# Fitting a nanobody to a Roadblock/LAMTOR2 domain

A surface built largely from β-strands poses two chemical problems at once. Its hydrophobic side chains need covering, while any polar groups buried along with them need hydrogen-bond partners to replace water. Our target, a Roadblock/LAMTOR2 domain-containing protein from Methanomicrobiales, offers such a site, with helices and loops also contributing.

The target sequence: MPADTKDARVVKVAHLPDTERLLHIQKQPGILAVLAFYEGFPVSSTGNGDYEQIAAVAEDFLRSGKKTARDMKMGTLGQITLEAGEKKCIIVPCGDLFLCMVTRADVNLGLIRLAVRTLQAGER

The starting nanobody (VHH): QLQLVESGGGLVQAGGSMRLSCAASGSINLKYAGWHRQAPGKQRELVAAIIGRLIAYDDSVKGRFTISRDNTKNTVYLQMNSLKVEDTAVYYCARGVDIGIGSGYWGQGTQVTVSS

In silico complex, binder last:
Amino acid sequence: MPADTKDARVVKVAHLPDTERLLHIQKQPGILAVLAFYEGFPVSSTGNGDYEQIAAVAEDFLRSGKKTARDMKMGTLGQITLEAGEKKCIIVPCGDLFLCMVTRADVNLGLIRLAVRTLQAGER
Amino acid sequence: QLQLVESGGGLVQAGGSMRLSCAASGSINLKYAGWHRQAPGKQRELVAAIIGRLIAYDDSVKGRFTISRDNTKNTVYLQMNSLKVEDTAVYYCARGVDIGIGSGYWGQGTQVTVSS
């Protein structure tokens, strides 16, 4: 009878990210792909890449980061940045979803942080 | 053979209801899928999406349309209530939810016509 309170109905109803804003970020120098994802599934993307693979890998990092933050009592996870020799991967919250950015190694992180803050403000 | 097949479209009076179905064959995973629509002269737009346990709607249909999935039939549904003339469009089912991803798995579309 109270069907409105079932756990399956607790599924989050979300707004999709503004594709134009994702494209604006992707156009910044050094950004190869910008992907919004949820539970390992690609939701919205721009740039080049295998988005299903990127989303799956980003979800693995996100789960590990959340566990690490919890186990080390660091508070709510705000960002993951993986810096490797050829590329960087940056994962941040974006509204009800998460954003993964794949970049060249020489990307200007300051510009990325500014672009991300602008996107997150617009998604509120 | 890998394909998505939409069904359930047709003619309906304004204020009426209609249910669309999207059946996937083969190994197509509908854990993330979306319904899109394209009205004459307009770009295809996302209407509703189901992404794992996340559900999203375009503001123009929120409260009137409901997306759901039956995993045993590998089928995604769109229940459309309180239909308006502006809901008239060809409705497409896709694996994926963003036009930018350009999922390789689109159905051929089903026409929905809402008359006043």

Every structure and outcome here is a model's prediction, with no experiment behind it. Residues are numbered sequentially along each chain, not by an antibody scheme. Each variant alters the nanobody and is compared with the parent, the best design so far.

## 1. Ile51Val

Ile51, in the binder's CDR2 loop, rests against target Tyr38, Phe41 and Val43. Does Ile51Val make a stronger binder, a weaker one, or no difference?

A stronger one is predicted, and it becomes the parent. Val51 keeps target Phe41 and Val43 but leaves Tyr38. The pose shifts: binder Leu54 trades target Ala14 for Val43, and binder Glu45 and Asp59 settle against target Thr19 and His15, respectively. The shorter side chain may let the surfaces fit more comfortably.

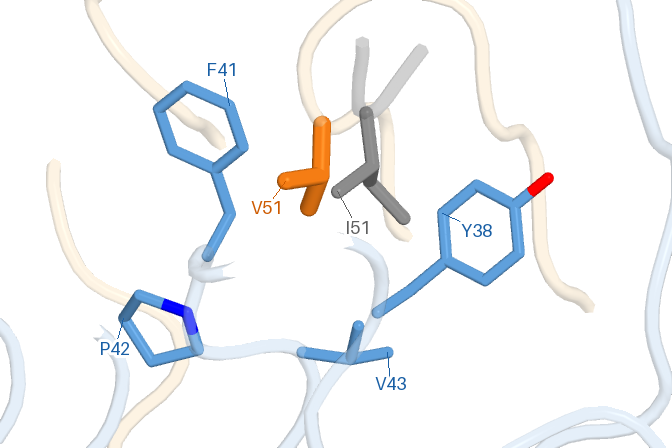
Ile51Val near target Tyr38, Phe41 and Val43, with the old side chain gray, the new one orange and target residues blue. Dashes in these pictures mark polar contacts in a single prediction; the text goes by what most predictions agree on, which may be fewer bonds.

## 2. Ala56Pro and Ser103Asn

Ala56 in CDR2 touches target Ala14 and Leu16, while Ser103 in CDR3 has no steady contact. Is it true that Ala56Pro with Ser103Asn would impair recognition?

True, predicted recognition suffers badly, and no reliable pose emerges. Proline may distort the stretch of CDR2 that pairs with the target's backbone, but the two substitutions cannot be judged separately.

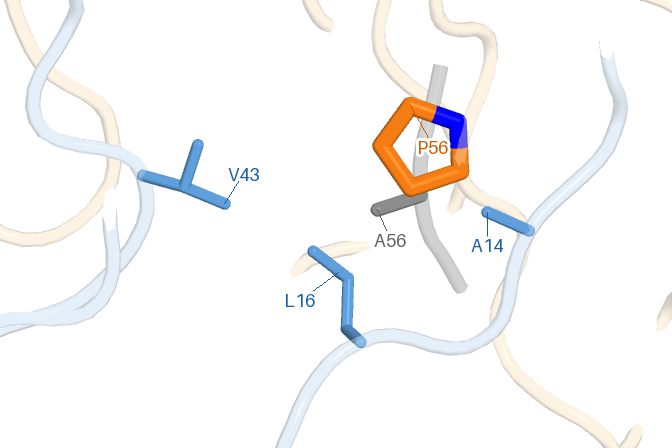
Ala56Pro beside target Ala14, Leu16 and Val43.

## 3. Ser103Asp

Binder Ser103, which lacks a regular target partner, now changes alone. Will Ser103Asp let the binder engage more strongly?

No, far less strongly in the prediction, which yields no trustworthy pose. Lost contacts cannot explain this. The added negative charge may be unwelcome here, or it may reshape CDR3.

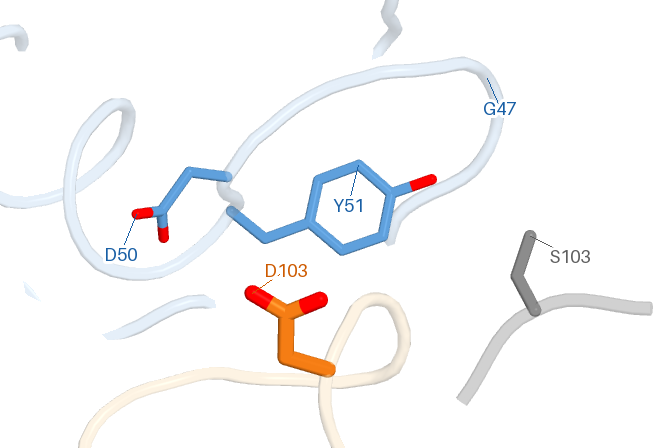
Ser103Asp laid onto the parent's pose, with target Gly47, Asp50 and Tyr51.

## 4. Leu54Glu

Leu54 in CDR2 nestles among target Lys12, Tyr38, Val43 and Leu97. Where does Leu54Glu belong: stronger, weaker or unchanged?

Predicted binding is about unchanged, and the parent stays. The pose is different, however, with Glu54 forming a salt bridge to target Arg9 while lying near the like-charged target Asp96. A similar outcome therefore does not show that glutamate fits where leucine sits.

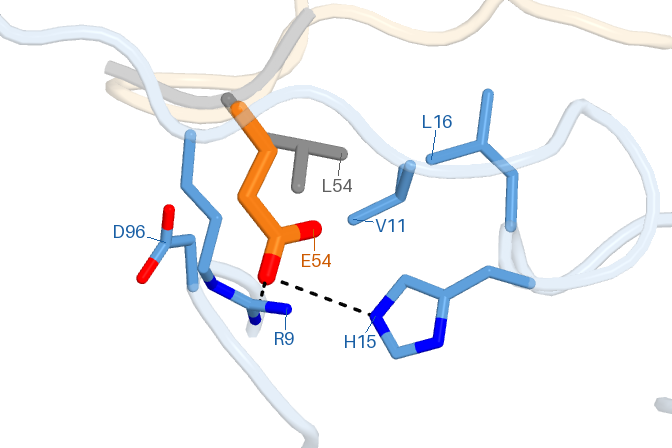
Leu54Glu with the parent laid onto the new pose, near target Arg9, Val11 and Asp96.

## 5. Ile99Glu

Ile99 in CDR3 contacts target Thr19, Leu22, Leu23 and Thr46, and shares a backbone hydrogen bond with target Ser45. Would Ile99Glu impair recognition?

Yes, the modelled loss is severe, and the binder cannot be placed with confidence. The likely reason is the cost of stripping water from a carboxylate to set it against two leucines of a target helix.

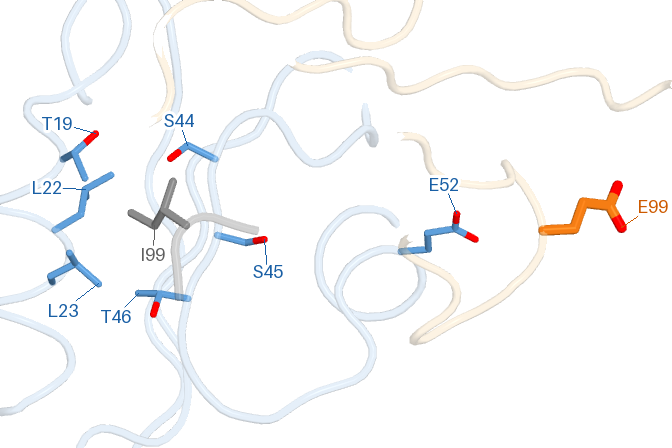
Ile99Glu laid onto the parent's pose, with target Thr19, Leu22, Leu23 and Ser45.

## 6. Arg53Pro and Leu54Lys

In CDR2, Arg53 touches target Arg9 and Val11 and pairs with the latter's backbone. Leu54 meets target Lys12, Tyr38, Val43 and Leu97. Will Arg53Pro with Leu54Lys strengthen engagement?

No, it is predicted to be much weaker, with no dependable pose. Proline could disturb backbone pairing, and lysine could be repelled by target Lys12. Either or both may be responsible.

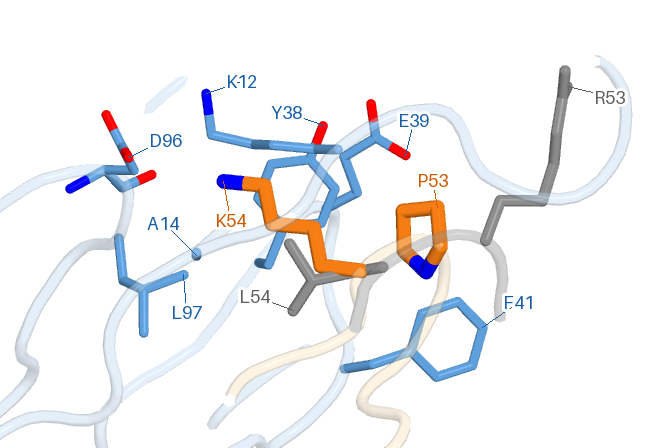
Arg53Pro and Leu54Lys laid onto the parent's pose, with target Lys12, Tyr38, Glu39 and Leu97.

## 7. Gly100Leu

Gly100 in CDR3 only grazes target Leu23, Ser45 and Thr46. Is the Gly100Leu binder stronger, weaker or the same?

It is predicted to be weaker. Leu100 reaches target Pro42, but the pose shifts. Binder Glu45 loses target Thr19, binder Val97 loses target Ser44, and binder Leu54 moves from target Val43 to Ala14. Glycine's small size or flexibility may matter more than the added contact.

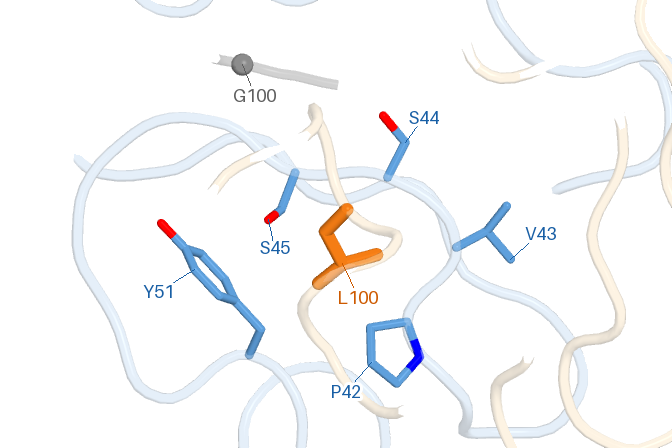
Gly100Leu with the parent laid onto the new pose, near target Pro42, Ser44 and Ser45.

## 8. Ala56Arg

Binder Ala56, with just a methyl side chain, lies against target Ala14 and Leu16. Is it fair to expect Ala56Arg to harm recognition?

Yes, computed recognition is far poorer, and no convincing pose is found. A long, charged side chain probably cannot fit against this hydrophobic patch.

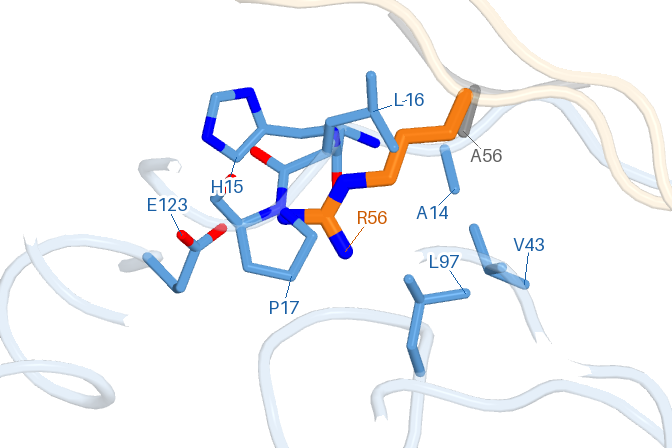
Ala56Arg laid onto the parent's pose, with target Ala14, His15, Leu16 and Val43.

## 9. Ile28Val

Ile28 in CDR1 makes no lasting contact with the target. Will Ile28Val give the binder a firmer hold?

No, the expected hold is about the same, so the parent is kept. Val28 also finds no steady partner, which may be why removing one carbon matters so little.

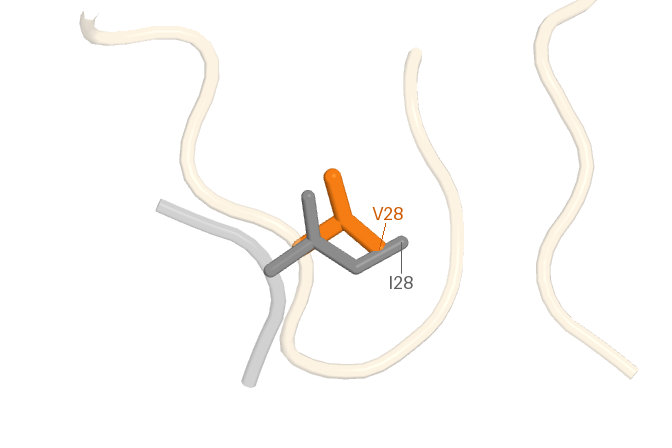
Ile28Val, with no target residue close enough to be drawn.

## 10. Val51Tyr

Binder Val51 sits against target Phe41 and Val43. Does Val51Tyr strengthen binding, weaken it or leave it alone?

It greatly weakens predicted binding and leaves the pose uncertain. Since valine also outperforms isoleucine here, space is probably too limited for an aromatic ring.

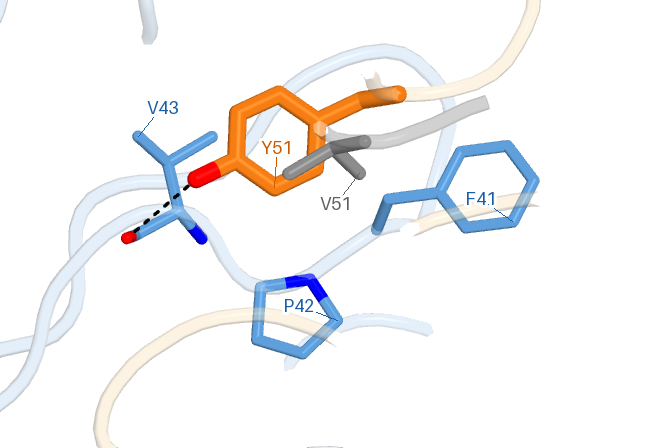
Val51Tyr beside target Phe41, Pro42 and Val43.

## 11. Lys31Asn

Lys31 in CDR1 leans on target Phe41. Lys31Asn would impair recognition: true or false?

True, according to the prediction. Asn31 has no steady contact, binder Asp59 stops packing against target His15, and binder Val97 loses a backbone hydrogen bond to target Ser45. Lysine's long hydrocarbon stem probably covers the aromatic ring in a way that a short amide cannot.

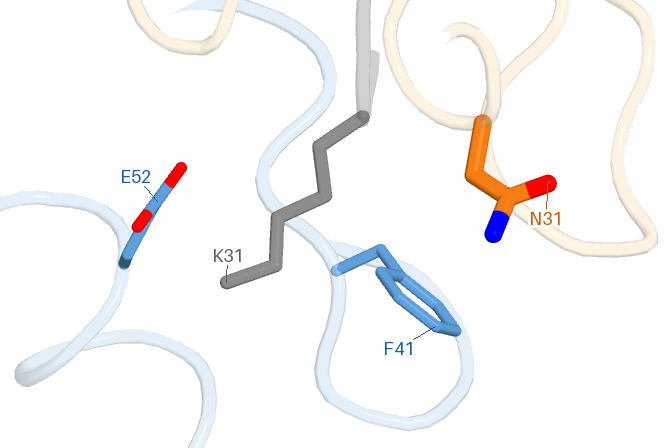
Lys31Asn with target Phe41 and Glu52.

## 12. Tyr32Lys and Asp98Thr

Tyr32 in CDR1 touches target Pro42 and hydrogen-bonds to target Glu52, while Asp98 in CDR3 lies against target Tyr51. Will Tyr32Lys with Asp98Thr make the binder engage more strongly?

No, less strongly, as modelled. Lys32 forms a salt bridge with target Glu52 but gives up Pro42, and Thr98 only brushes target Ser45 and Tyr51. The new charge pair apparently does not cover the losses, though neither substitution is tested alone.

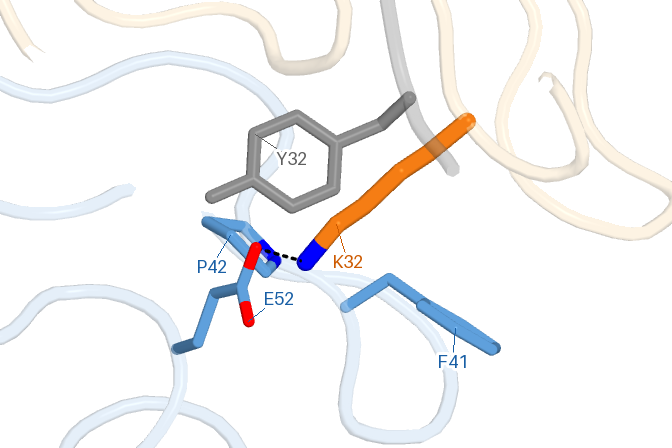
Tyr32Lys with target Phe41, Pro42 and Glu52.

## 13. Ile101Thr

In the parent, Ile101 of CDR3 has no consistent target contact. Should Ile101Thr be sorted as stronger, weaker or unchanged?

Much stronger in the prediction, and this variant becomes the parent. Thr101 has no steady contact either, but binder Arg95 gains a salt bridge to target Glu52, and binder Asp98 a hydrogen bond to target Thr46. Binder Leu54 swaps target Val43 for Ala14, while binder Glu45 and Val97 release target Thr19 and Val43, respectively.

The effect looks indirect. A smaller, more polar residue may help CDR3 adopt a shape that presents its neighbours better.

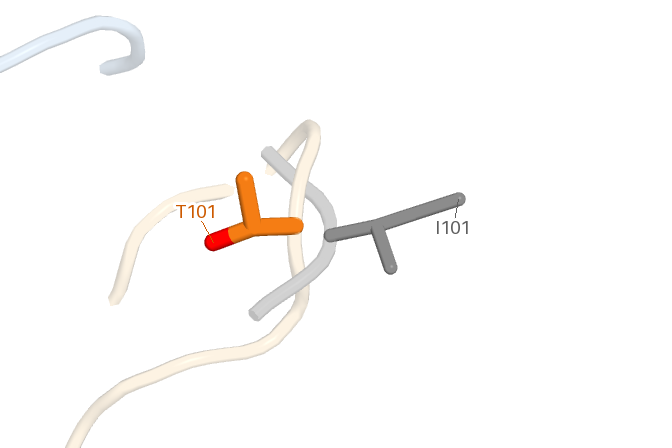
Ile101Thr, with no target residue near enough to appear.

## 14. Asp98Asn

Binder Asp98 now hydrogen-bonds to target Thr46, Tyr51 and the backbone of Gly47. Would recognition suffer with Asp98Asn?

Yes, it is predicted to suffer. Asn98 still touches target Tyr51, but the hydrogen bonds disappear. Among other rearrangements, binder Asp58 comes near the like-charged target Asp18. Asparagine is similar in size to aspartate, so the network probably depends on the carboxylate and its two acceptor oxygens.

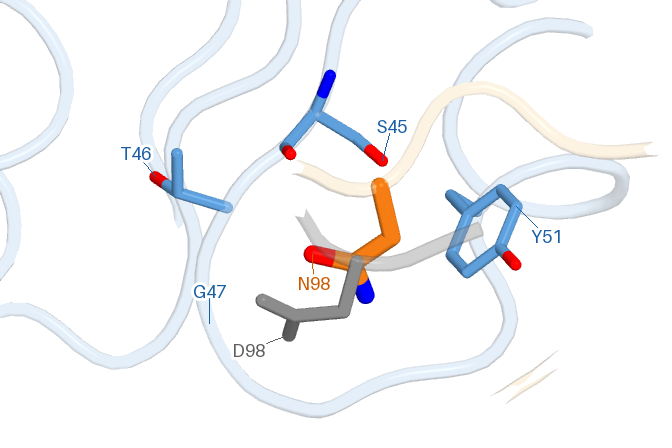
Asp98Asn with target Ser45, Thr46, Gly47 and Tyr51.

## 15. Val51Lys

Binder Val51 still contacts target Phe41 and Val43. Will Val51Lys tighten the interaction?

No, the computed interaction is far weaker, with no credible pose. Lysine is both longer and charged, so it probably conflicts with the size and the chemistry of this hydrophobic spot.

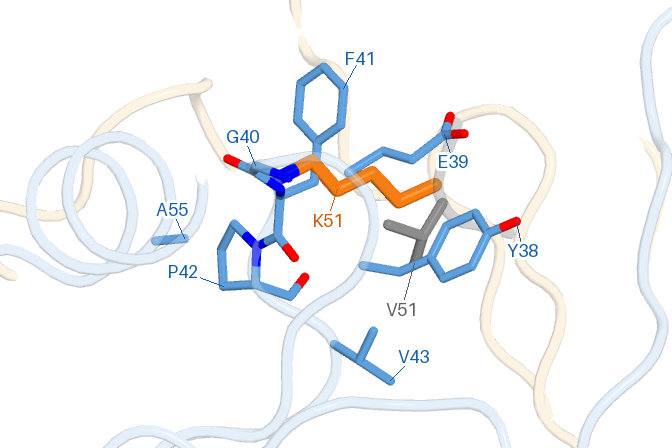
Val51Lys laid onto the parent's pose, with target Tyr38, Phe41 and Val43.

## 16. Tyr57Trp and Asp58Pro

In CDR2, Tyr57 rests on target Val13 and makes backbone hydrogen bonds with target Ala14 and Leu16. Asp58 just skims that same leucine. Do Tyr57Trp and Asp58Pro together give a stronger, weaker or equivalent binder?

A far weaker one is predicted. Trp57 keeps tyrosine's contacts and Pro58 meets target Leu16, but binder Arg53 loses a salt bridge to target Glu39, and binder Leu54 loses target Ala14 and Leu97. The larger ring, the rigid proline or both may displace the rest of CDR2.

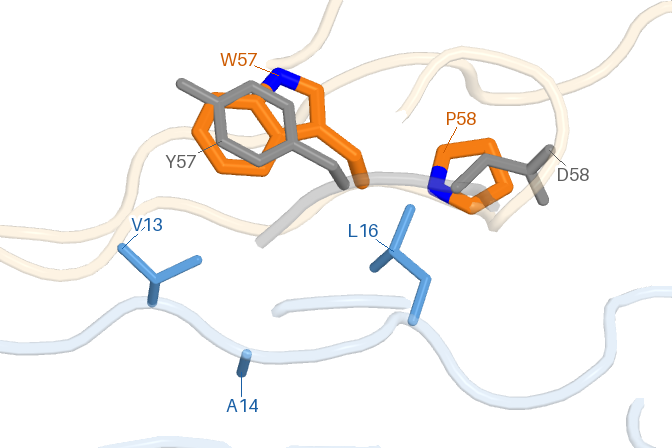
Tyr57Trp and Asp58Pro with target Val13, Ala14 and Leu16.

## 17. Ala33Val and Tyr57Phe

Ala33 in CDR1 has no stable target contact, while binder Tyr57 touches target Val13 and pairs with the backbone of Ala14 and Leu16. Is it true that Ala33Val with Tyr57Phe would impair recognition?

Not true: predicted recognition improves, and both substitutions are kept. Val33 gains no steady contact, Phe57 preserves tyrosine's interactions, and binder Ile55 now packs against target Val13. The hydroxyl seems unnecessary for those interactions, but the gain could come from either substitution or both.

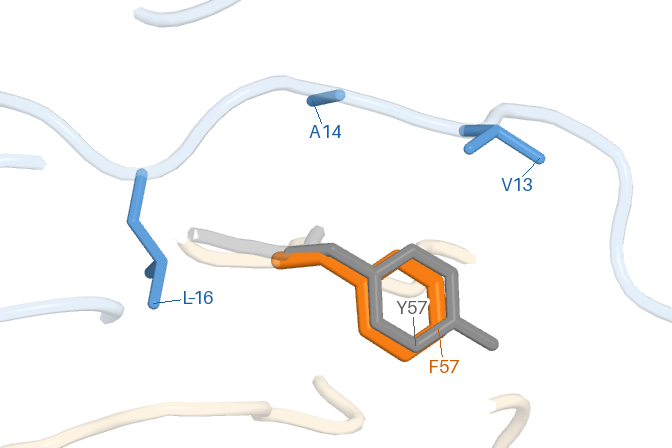
Tyr57Phe with target Val13, Ala14 and Leu16.

## What this target wants from a binder

The best design is variant 17, which carries Ala33Val, Ile51Val, Tyr57Phe and Ile101Thr. It is predicted to bind far better than the start, and its interface is modelled with confidence.

Its sequence: QLQLVESGGGLVQAGGSMRLSCAASGSINLKYVGWHRQAPGKQRELVAAIVGRLIAFDDSVKGRFTISRDNTKNTVYLQMNSLKVEDTAVYYCARGVDIGTGSGYWGQGTQVTVSS

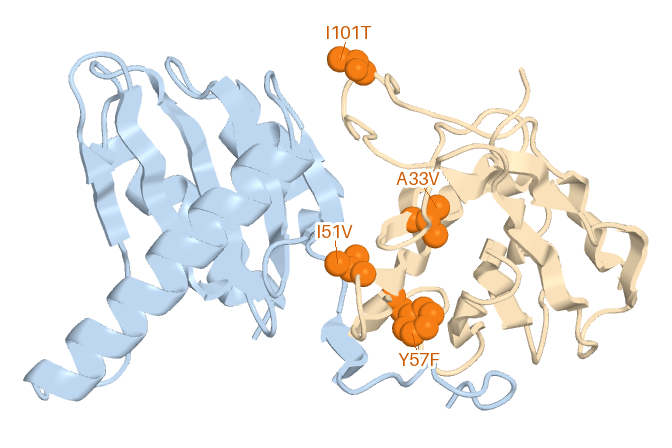
The final complex, with the target pale blue, the binder pale orange and side chains that differ from the start as orange spheres.

The predictions favor an interface built on backbone pairing. Binder Arg53, Ile55 and Phe57 hydrogen-bond along the target's main chain between Val11 and Leu16, and binder Ile99 pairs with target Ser45.

Around these bonds, they favor hydrophobic side chains of the right size: a compact valine at binder position 51 against target Phe41 and Val43, alanine at 56 against target Ala14 and Leu16, and isoleucine at 99 against the target helix. Binder Leu54 suits this pose, although glutamate does about as well in another.

Among polar residues, they favor the binder's long Lys31 over target Phe41 and its Asp98 carboxylate beside target Thr46 and Gly47, with binder Tyr32 and Arg95 both engaging target Glu52. Within CDR3, glycine is preferred to leucine at 100, and threonine to isoleucine at 101. Binder Val33 and Phe57 are supported only as a pair.

The predictions argue against bulky or charged residues at binder positions 51 and 56, and against negative charge at 99 or 103. Proline in CDR2 also calls for caution: every variant containing it fares far worse, though always alongside a second substitution.